Mutating a nanobody against a pyridoxamine 5'-phosphate oxidase putative domain

The target was a pyridoxamine 5'-phosphate oxidase putative domain-containing protein from a Chloroflexota bacterium.

Target sequence: MPTLEQLEEQTKVAEELWMTTRRPDGGSASYPLWFVLDGQRLYILAAESSSEVSDVKQDSRVDVAIGAVDSPDRLAMIADVMEEESWVPMMIDLLQKKYAGAHAERMDRTSQAAQSGHVIIKLKPAE

Starting nanobody, numbered sequentially along the chain: QVQLVESGGGSVQAGGSLRLSCAASGSVDNIRPMGWFRQAPGKEREGVAALFTREGYIYYADSVKGRFTVSLDNAKNTVYLQMNSLKPEDTALYYCAALADDDEDDDQGDDKTYWGQGTQVTVSA

Computed backbone of the complex, before any changes:
């Protein structure tokens, strides 16, 4: 299983984070998301009405992988939706700079939704 | 818990300079990011400058780019805002802020913004 240090090394390339949630019906769902790592925390900008936000509110236990959803390098994490919005414009600017060029056509969900209707999902290592 | 103590505010004439300081204490190992906000009379609080130290990203509001510089002294857990070429529209209450984990209870779900008490900057024409 990867460490947070291995994730930190990978965050310097503009790859998507694959977050796999647990569904109430016993299944799972996987979402490709843009992220910033700072300290032992991952910060993900997501639409408030999105399925990933709904899933996390029901069950905070997630697995993450960088680059590919089926990567053997997975980390168990706890996901929480943050109420704090003060840093959102700065996080959007950071994410746009981090992912510029590589995923510009796909990242529009973050840009288009920059000002309203968004939350931050914070991930921390399980345990 | 994080405690933030600001200093360095005051009154200056337009074109002048001020340097704000903000010392962080408490659970400082989990601070991410750290920076400065301001609120002028009758306006919403806005971000001025911030440091995202692990990613190496520095944010500046467009209105202050080229005039303000944010920096960090890691050894002292102190962030600075050097404000040059001050204008009357820079008049505001300036707040130091840090986003950090609120670990007062076992609910590790919430990051929280910690705010200083604010320091007044007044720039006369």
């Amino acid at each position: 299983m990867p460490t947070l240090e291995q994730l930190e090394e990978q965050t310097k390339v503009a790859e998507e984070l694959w977050m796999t949630t647990r569904r109430p019906d016993g299944g799972s769902a996987s979402y490709p998301l843009w992220f910033v790592l700072d300290g032992q925390r991952l910060y993900i900008l997501a639409a408030e009405s999105s399925s990933e936000v709904s899933d996390v509110k029901q069950d905070s236990r997630v697995d993450v992988a960088i680059g590919a959803v089926d990567s053997p390098d997975r980390l168990a994490m706890i996901a929480d939706v943050m109420e704090e919005e003060s840093w959102v414009p700065m996080m959007i600017d950071l994410l746009q700079k981090k992912y510029a060029g590589a995923h510009a056509e796909r990242m529009d969900r973050t840009s288009q939704a920059a000002q309203s209707g968004h939350v931050i999902i914070k991930l921390k290592p399980a345990e | 818990q994080v405690q933030l103590v600001e200093s360095g505010g005051g009154s200056v004439q337009a074109g002048g300079s001020l340097r704000l300081s903000c010392a962080a204490s408490g659970s400082v190992d989990n601070i991410r990011p750290m920076g400065w906000f301001r609120q002028a009379p009758g306006k919403e609080r806005e971000g001025v400058a911030a440091l995202f130290t692990r990613e190496g990203y520095i944010y500046y509001a467009d209105s202050v780019k080229g005039r303000f510089t944010v920096s960090l002294d890691n050894a002292k857990n102190t962030v600075y805002l050097q404000m040059n070429s001050l204008k009357p529209e820079d008049t505001a209450l300036y707040y130091c802020a840090a986003l950090a984990d609120d670990d007062e209870d076992d609910d590790q779900g919430d990051d929280k913004t910690y705010w200083g008490q604010g320091t007044q900057v007044t720039v006369s024409a």

All structures were computed, and every verdict on binding is a prediction from a modeled interface, not a measurement.

1. The first mutant combined P33D in CDR1 with T113L in CDR3. Both original residues lay against the target's Trp87, and Thr113 hydrogen-bonded to it and to the target's Glu84. The mutant ranked lower than the starting baseline. Leu113 still touched Trp87 but could make neither hydrogen bond, while Asp33 brought negative charge near the target's Asp38. Either cost could explain the decline.

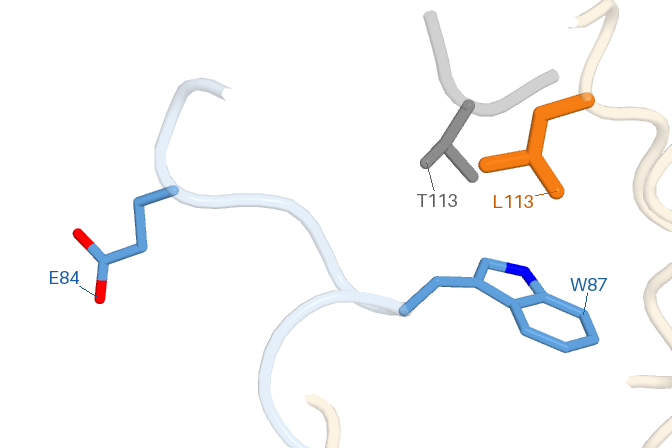
T113L beside the target's Glu84 and Trp87, with the old side chain gray, the new one orange and target residues blue. Each close-up shows one of several predicted models, with close polar atoms joined by dashes; the text follows the consensus of the predictions, so the two can differ.

2. R32H and Q108E altered an arginine that rested on the target's Asp38 and Gly39, near its like-charged Arg41, and a glutamine with a backbone hydrogen bond to the target's Lys124. Predicted affinity was essentially unchanged, and the baseline stayed. His32 kept the packing without the charge conflict, but Glu108 only grazed Lys124, so a gain and a loss may have canceled.

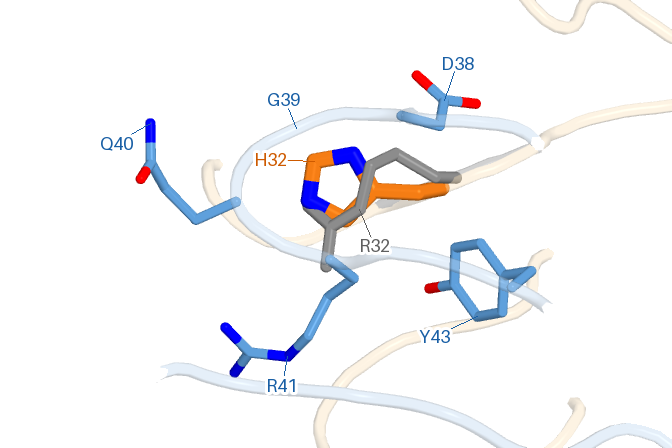
R32H with the target's Asp38, Gly39, Arg41 and Tyr43.

3. Next came F52M in CDR2 and D101E in CDR3. Phe52 had covered the target's helical residues Met90, Met91 and Leu94, and Asp101 had formed salt bridges with its Arg41 and Lys122. The pair was expected to enhance affinity and became the baseline. Met52 retained the two methionines and Glu101 the Arg41 bridge. A flexible side chain may have fitted the helix more easily, but the reduced contacts did not explain the gain.

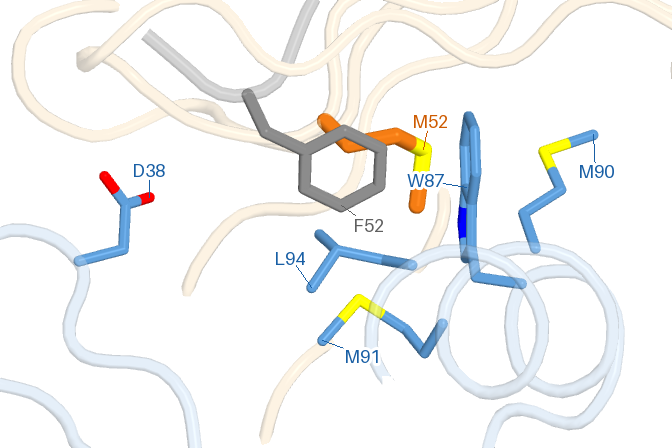
F52M with the target's Trp87, Met90, Met91 and Leu94.

4. R54G removed a CDR2 side chain that formed a salt bridge with the target's Asp38, while D106S and D107N neutralized two CDR3 residues with no stable target contact. This mutant ranked level with the baseline and was not retained. Gly54 preserved a backbone hydrogen bond to Asp38, and the binder's Glu101 now reached the target's Lys122. The lost bridge was apparently dispensable or compensated.

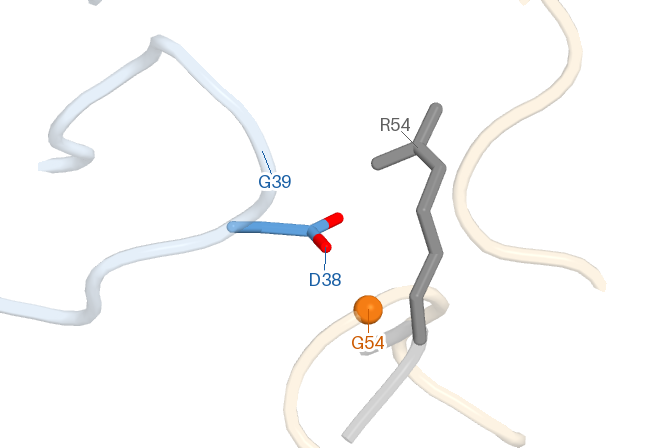
R54G beside the target's Asp38 and Gly39.

5. In the mutant carrying N30R and L99H, the residues replaced were a CDR1 asparagine with no lasting contact and a CDR3 leucine lying against the target's Glu84 and Trp87. It was expected to be a stronger binder, and both mutations were carried forward. His99 settled on the target's Met82, and Arg30 lay against its Arg41 despite their shared charge. A salt bridge between the binder's Glu101 and the target's Lys122 also appeared, so the benefit may have been partly indirect.

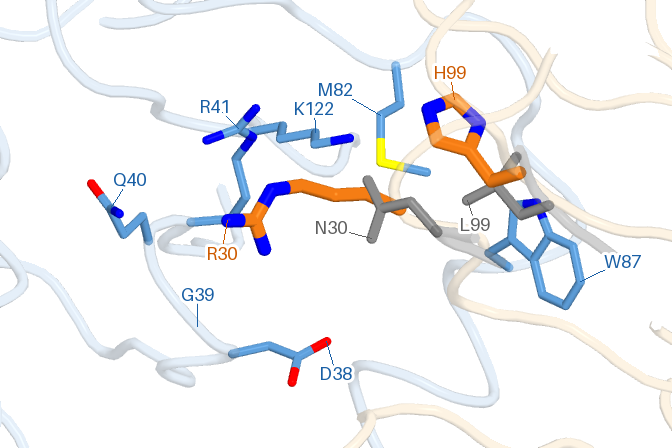
L99H and N30R with the target's Asp38, Arg41, Met82, Trp87 and Lys122.

6. E55S, Y57S and H99D were tried together. Glu55 had paired with the target's Lys12 while near its Glu8, Tyr57 had rested on the target's Leu94 and Lys97, and His99 on its Met82. The ranking hardly moved, leaving the baseline in place. On the target, Ser55 hydrogen-bonded to Asp38, Ser57 kept only Leu94, and Asp99 added Trp87 packing and a Lys122 salt bridge. These new contacts plausibly offset those lost.

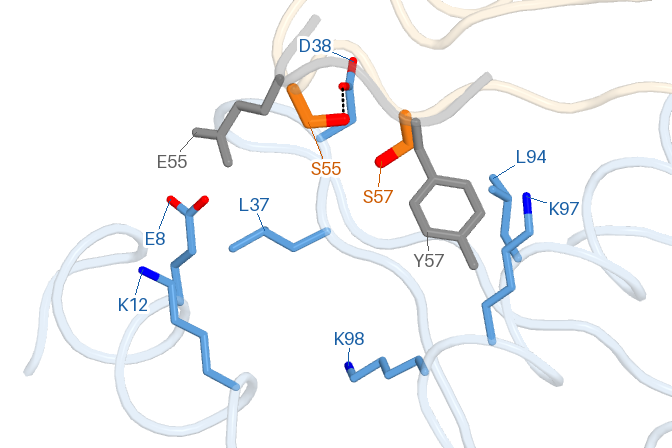
Y57S and E55S with the target's Glu8, Lys12, Asp38, Leu94 and Lys97.

7. P33L and T113F enlarged two residues that touched the target's Trp87, with Thr113 also hydrogen-bonding to it and lying against its Glu84. The combination was expected to reduce affinity and was dropped. Leu33 additionally reached the target's Met91 and Phe113 its Met82, but the pose shifted and the binder's Met52 left the target's Met90 and Met91. The extra bulk, or the loss of the threonine hydroxyl, probably outweighed the added packing.

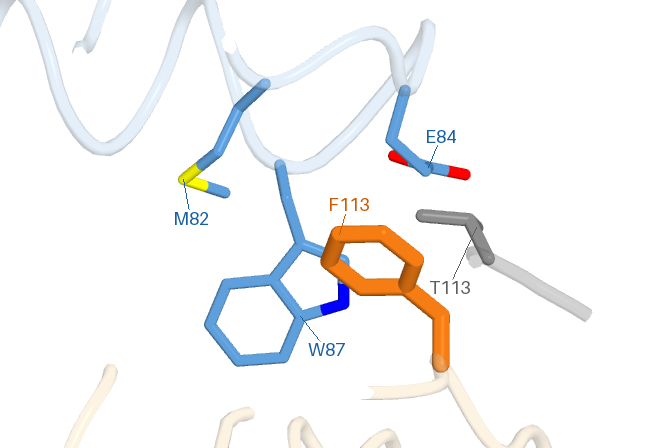
T113F with the target's Met82, Glu84 and Trp87.

8. This mutant carried P33M, D107N and D111S. Pro33 had touched only the target's Trp87, and Asp107 nothing consistently. Asp111 had bridged to the target's Lys122 and Lys124, but close to its Asp80. The mutant ranked higher and replaced the baseline. In a shifted pose, Met33 spanned the target's Tyr43, Met82, Trp87 and Met90, Ser111 hydrogen-bonded to Asp80, and Asn107 remained free. Fuller hydrophobic packing and relief of charge repulsion were both likely contributors, though they could not be separated.

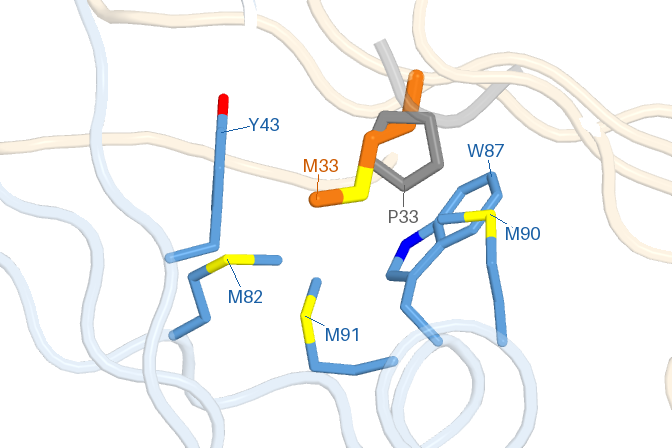
P33M with the target's Tyr43, Met82, Trp87 and Met90.

9. Two CDR2 mutations followed, L51Q and Y59F. Leu51 had only brushed the target's Met90, whereas Tyr59 had lain across its Pro89, Met90 and Asp93. A weaker binder was expected, so the baseline held. Gln51 made no stable contact, Phe59 lost Pro89, and the binder's Met33 slipped off the target's Met82 and Met90. A polar residue at 51 may have unsettled the nanobody's own packing, or the tyrosine hydroxyl may have mattered.

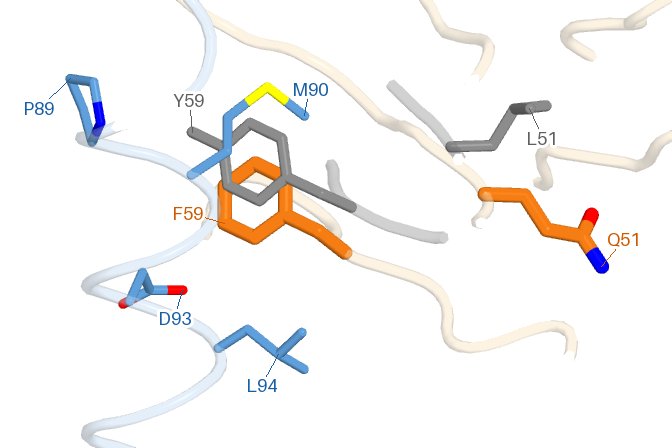
Y59F and L51Q with the target's Pro89, Met90, Asp93 and Leu94.

10. Q108A and D110Q changed a CDR3 glutamine that grazed the target's Ile78 and an aspartate near its like-charged Asp80. No appreciable change in affinity was expected, and neither was kept. Ala108 and Gln110 made only glancing contacts, suggesting that these side chains were too peripheral for even the removal of a repulsion to count.

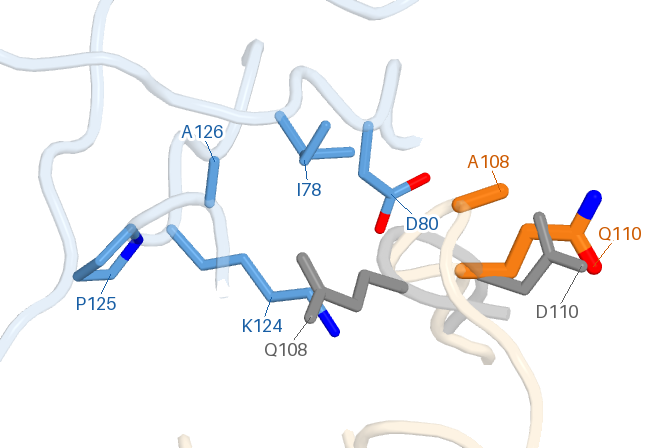
Q108A and D110Q with the target's Ile78, Asp80 and Lys124.

11. R54S was paired with D110E. Arg54 now rested on the target's Asp38 and Gly39, with a backbone hydrogen bond to the former, and Asp110 still lay near the target's Asp80. Mutant and baseline ranked about equally, and the baseline stood. Both new residues made only faint contact with the same neighbors, supporting the inference that positions 54 and 110 were tolerant.

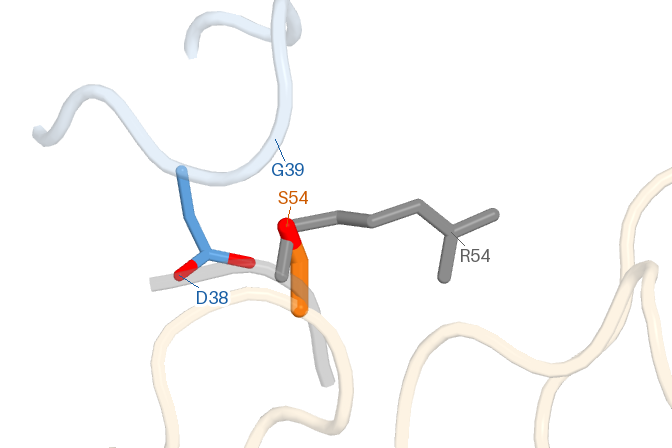
R54S beside the target's Asp38 and Gly39.

12. G35L and E101Y replaced a CDR1 glycine at the fringe of the target's Trp87 and the glutamate that bridged its Arg41 and Lys122. The mutant ranked far lower and was discarded. No reliable binding arrangement emerged, so new contacts could not be assigned. Leucine may have crowded a space suited to glycine, and tyrosine lacked the charge to pair with two basic residues, but the blame could not be divided.

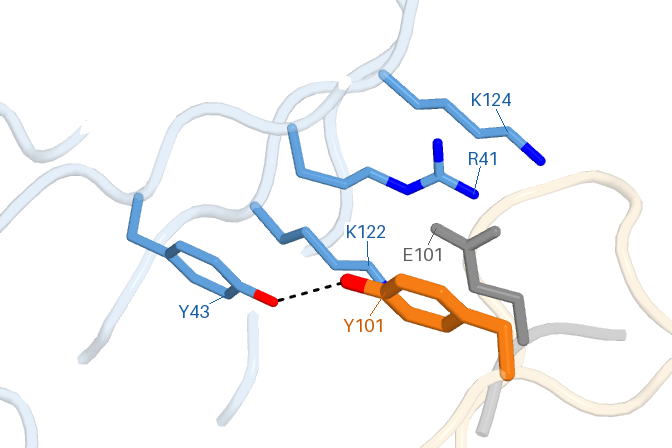
E101Y with the target's Arg41, Tyr43, Lys122 and Lys124.

13. I58V shortened a CDR2 residue that skimmed the target's Asp93, Leu94 and Lys97, and S111E replaced the serine hydrogen-bonded to its Asp80. Together they were expected to reduce affinity, and the baseline was kept. Val58 remained marginal. Glu111 formed a salt bridge with the target's Lys122 but, like the earlier aspartate, put negative charge beside Asp80. A neutral hydrogen-bond donor therefore seemed the better match.

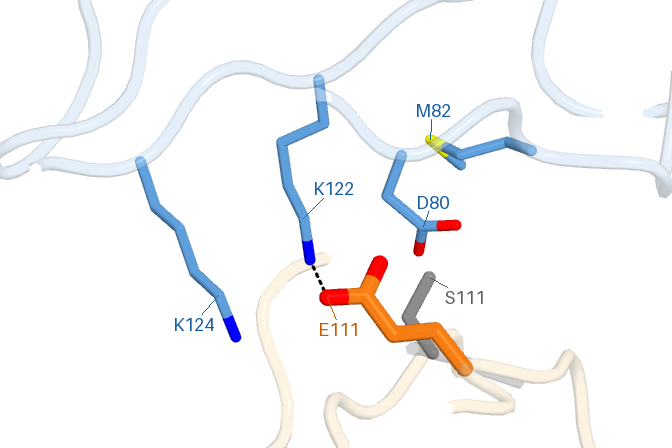
S111E with the target's Asp80, Met82, Lys122 and Lys124.

14. A50R and D106S altered a CDR2 alanine touching the target's Trp87 and a CDR3 aspartate without a stable partner. The result was expected to be a stronger binder and became the baseline. Arg50 extended along the target's Trp87, Pro89 and Met90 and hydrogen-bonded to the backbone of its Ser86, while Ser106 merely brushed the target's Lys124. Arginine was the likelier contributor, its long stem covering a nonpolar surface and its tip finding a polar anchor.

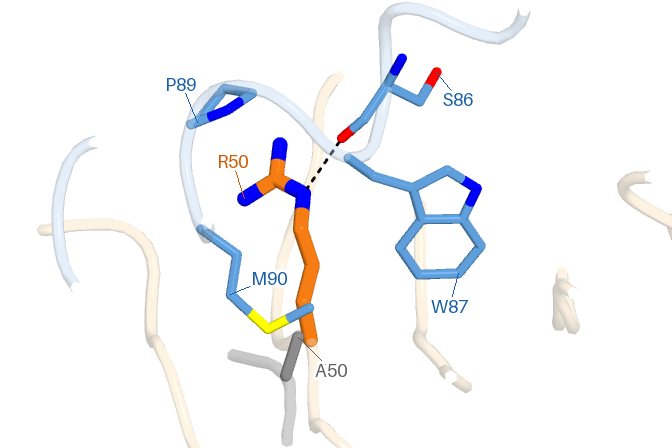
A50R with the target's Ser86, Trp87, Pro89 and Met90.

15. E55S and Y57S returned as a pair. Glu55 now contacted the target's Asp38 and Gly39, close to the negative charges of both Asp38 and Glu8. Tyr57 covered the target's Met90 and Leu94 and hydrogen-bonded to its Asp93 and Lys97. The ranking was again much the same, and the baseline remained. Ser55 hydrogen-bonded to Asp38, whereas Ser57 had no lasting contact. Relief of repulsion may have paid for losing the tyrosine.

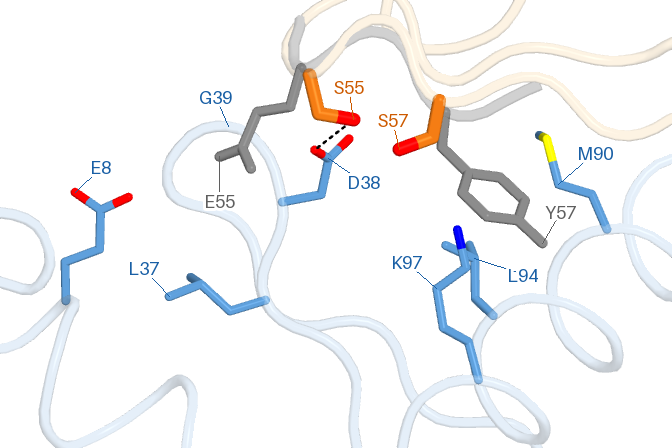
E55S and Y57S with the target's Glu8, Asp38, Gly39, Met90, Leu94 and Lys97.

16. R50A and N107D restored two starting residues, accompanied by G109P. Arg50 had engaged the target's Ser86, Trp87, Pro89 and Met90, while Asn107 and Gly109 had lightly touched the region of its Ser60 and Ile78. This mutant ranked lower and was set aside. Ala50 kept only Met90, Asp107 stayed peripheral, and Pro109 met the target's Ser60 and Asp80. The decline was consistent with a useful role for Arg50, although proline could also have constrained CDR3.

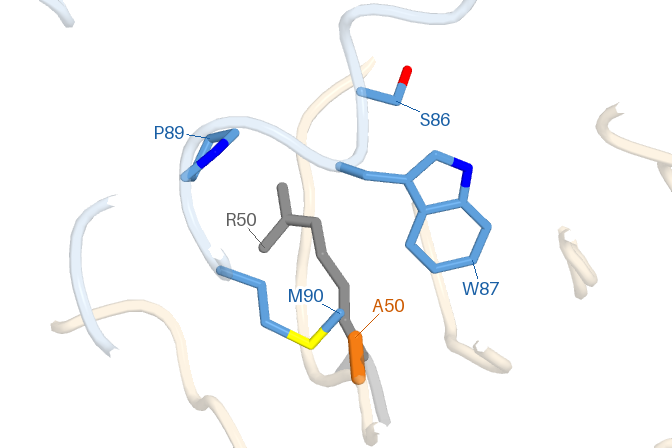
R50A with the target's Ser86, Trp87, Pro89 and Met90.

The best design was mutant 14, which carried N30R, P33M, A50R, F52M, L99H, D101E, D106S, D107N and D111S. It ranked far higher than the starting nanobody, with a confidently predicted interface.

Final sequence: QVQLVESGGGSVQAGGSLRLSCAASGSVDRIRMMGWFRQAPGKEREGVARLMTREGYIYYADSVKGRFTVSLDNAKNTVYLQMNSLKPEDTALYYCAAHAEDDEDSNQGDSKTYWGQGTQVTVSA

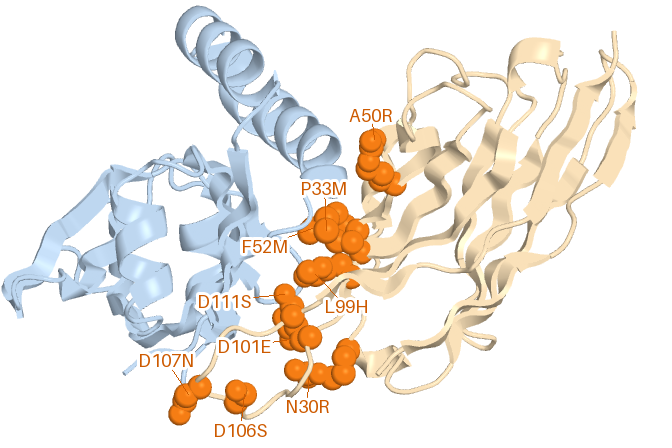
The final complex, with the target pale blue, the binder pale orange and side chains that differ from the start as orange spheres.

The predictions favored broad coverage of the target's hydrophobic patch around Met82, Trp87 and Met90. On the binder, this meant flexible methionines at 33 and 52, supported by Phe37, Tyr59, Ala97 and His99. Position 50 suited arginine, which both packed and reached the target's backbone, and 113 suited threonine, which hydrogen-bonded to the target's Trp87. At the charged edge, the preferred binder residues were glutamate at 101, facing the target's Arg41 and Lys122, and a small neutral donor at 111, facing its Asp80. Binder positions 54, 108 and 110 appeared permissive, and 55 and 57 accepted serine together.

Although these mutations were never tested singly, the predictions argued against an acid at binder position 111, large hydrophobes at 113, the pairing of Gln51 with Phe59 and, above all, added bulk at 35 combined with loss of the charge at 101.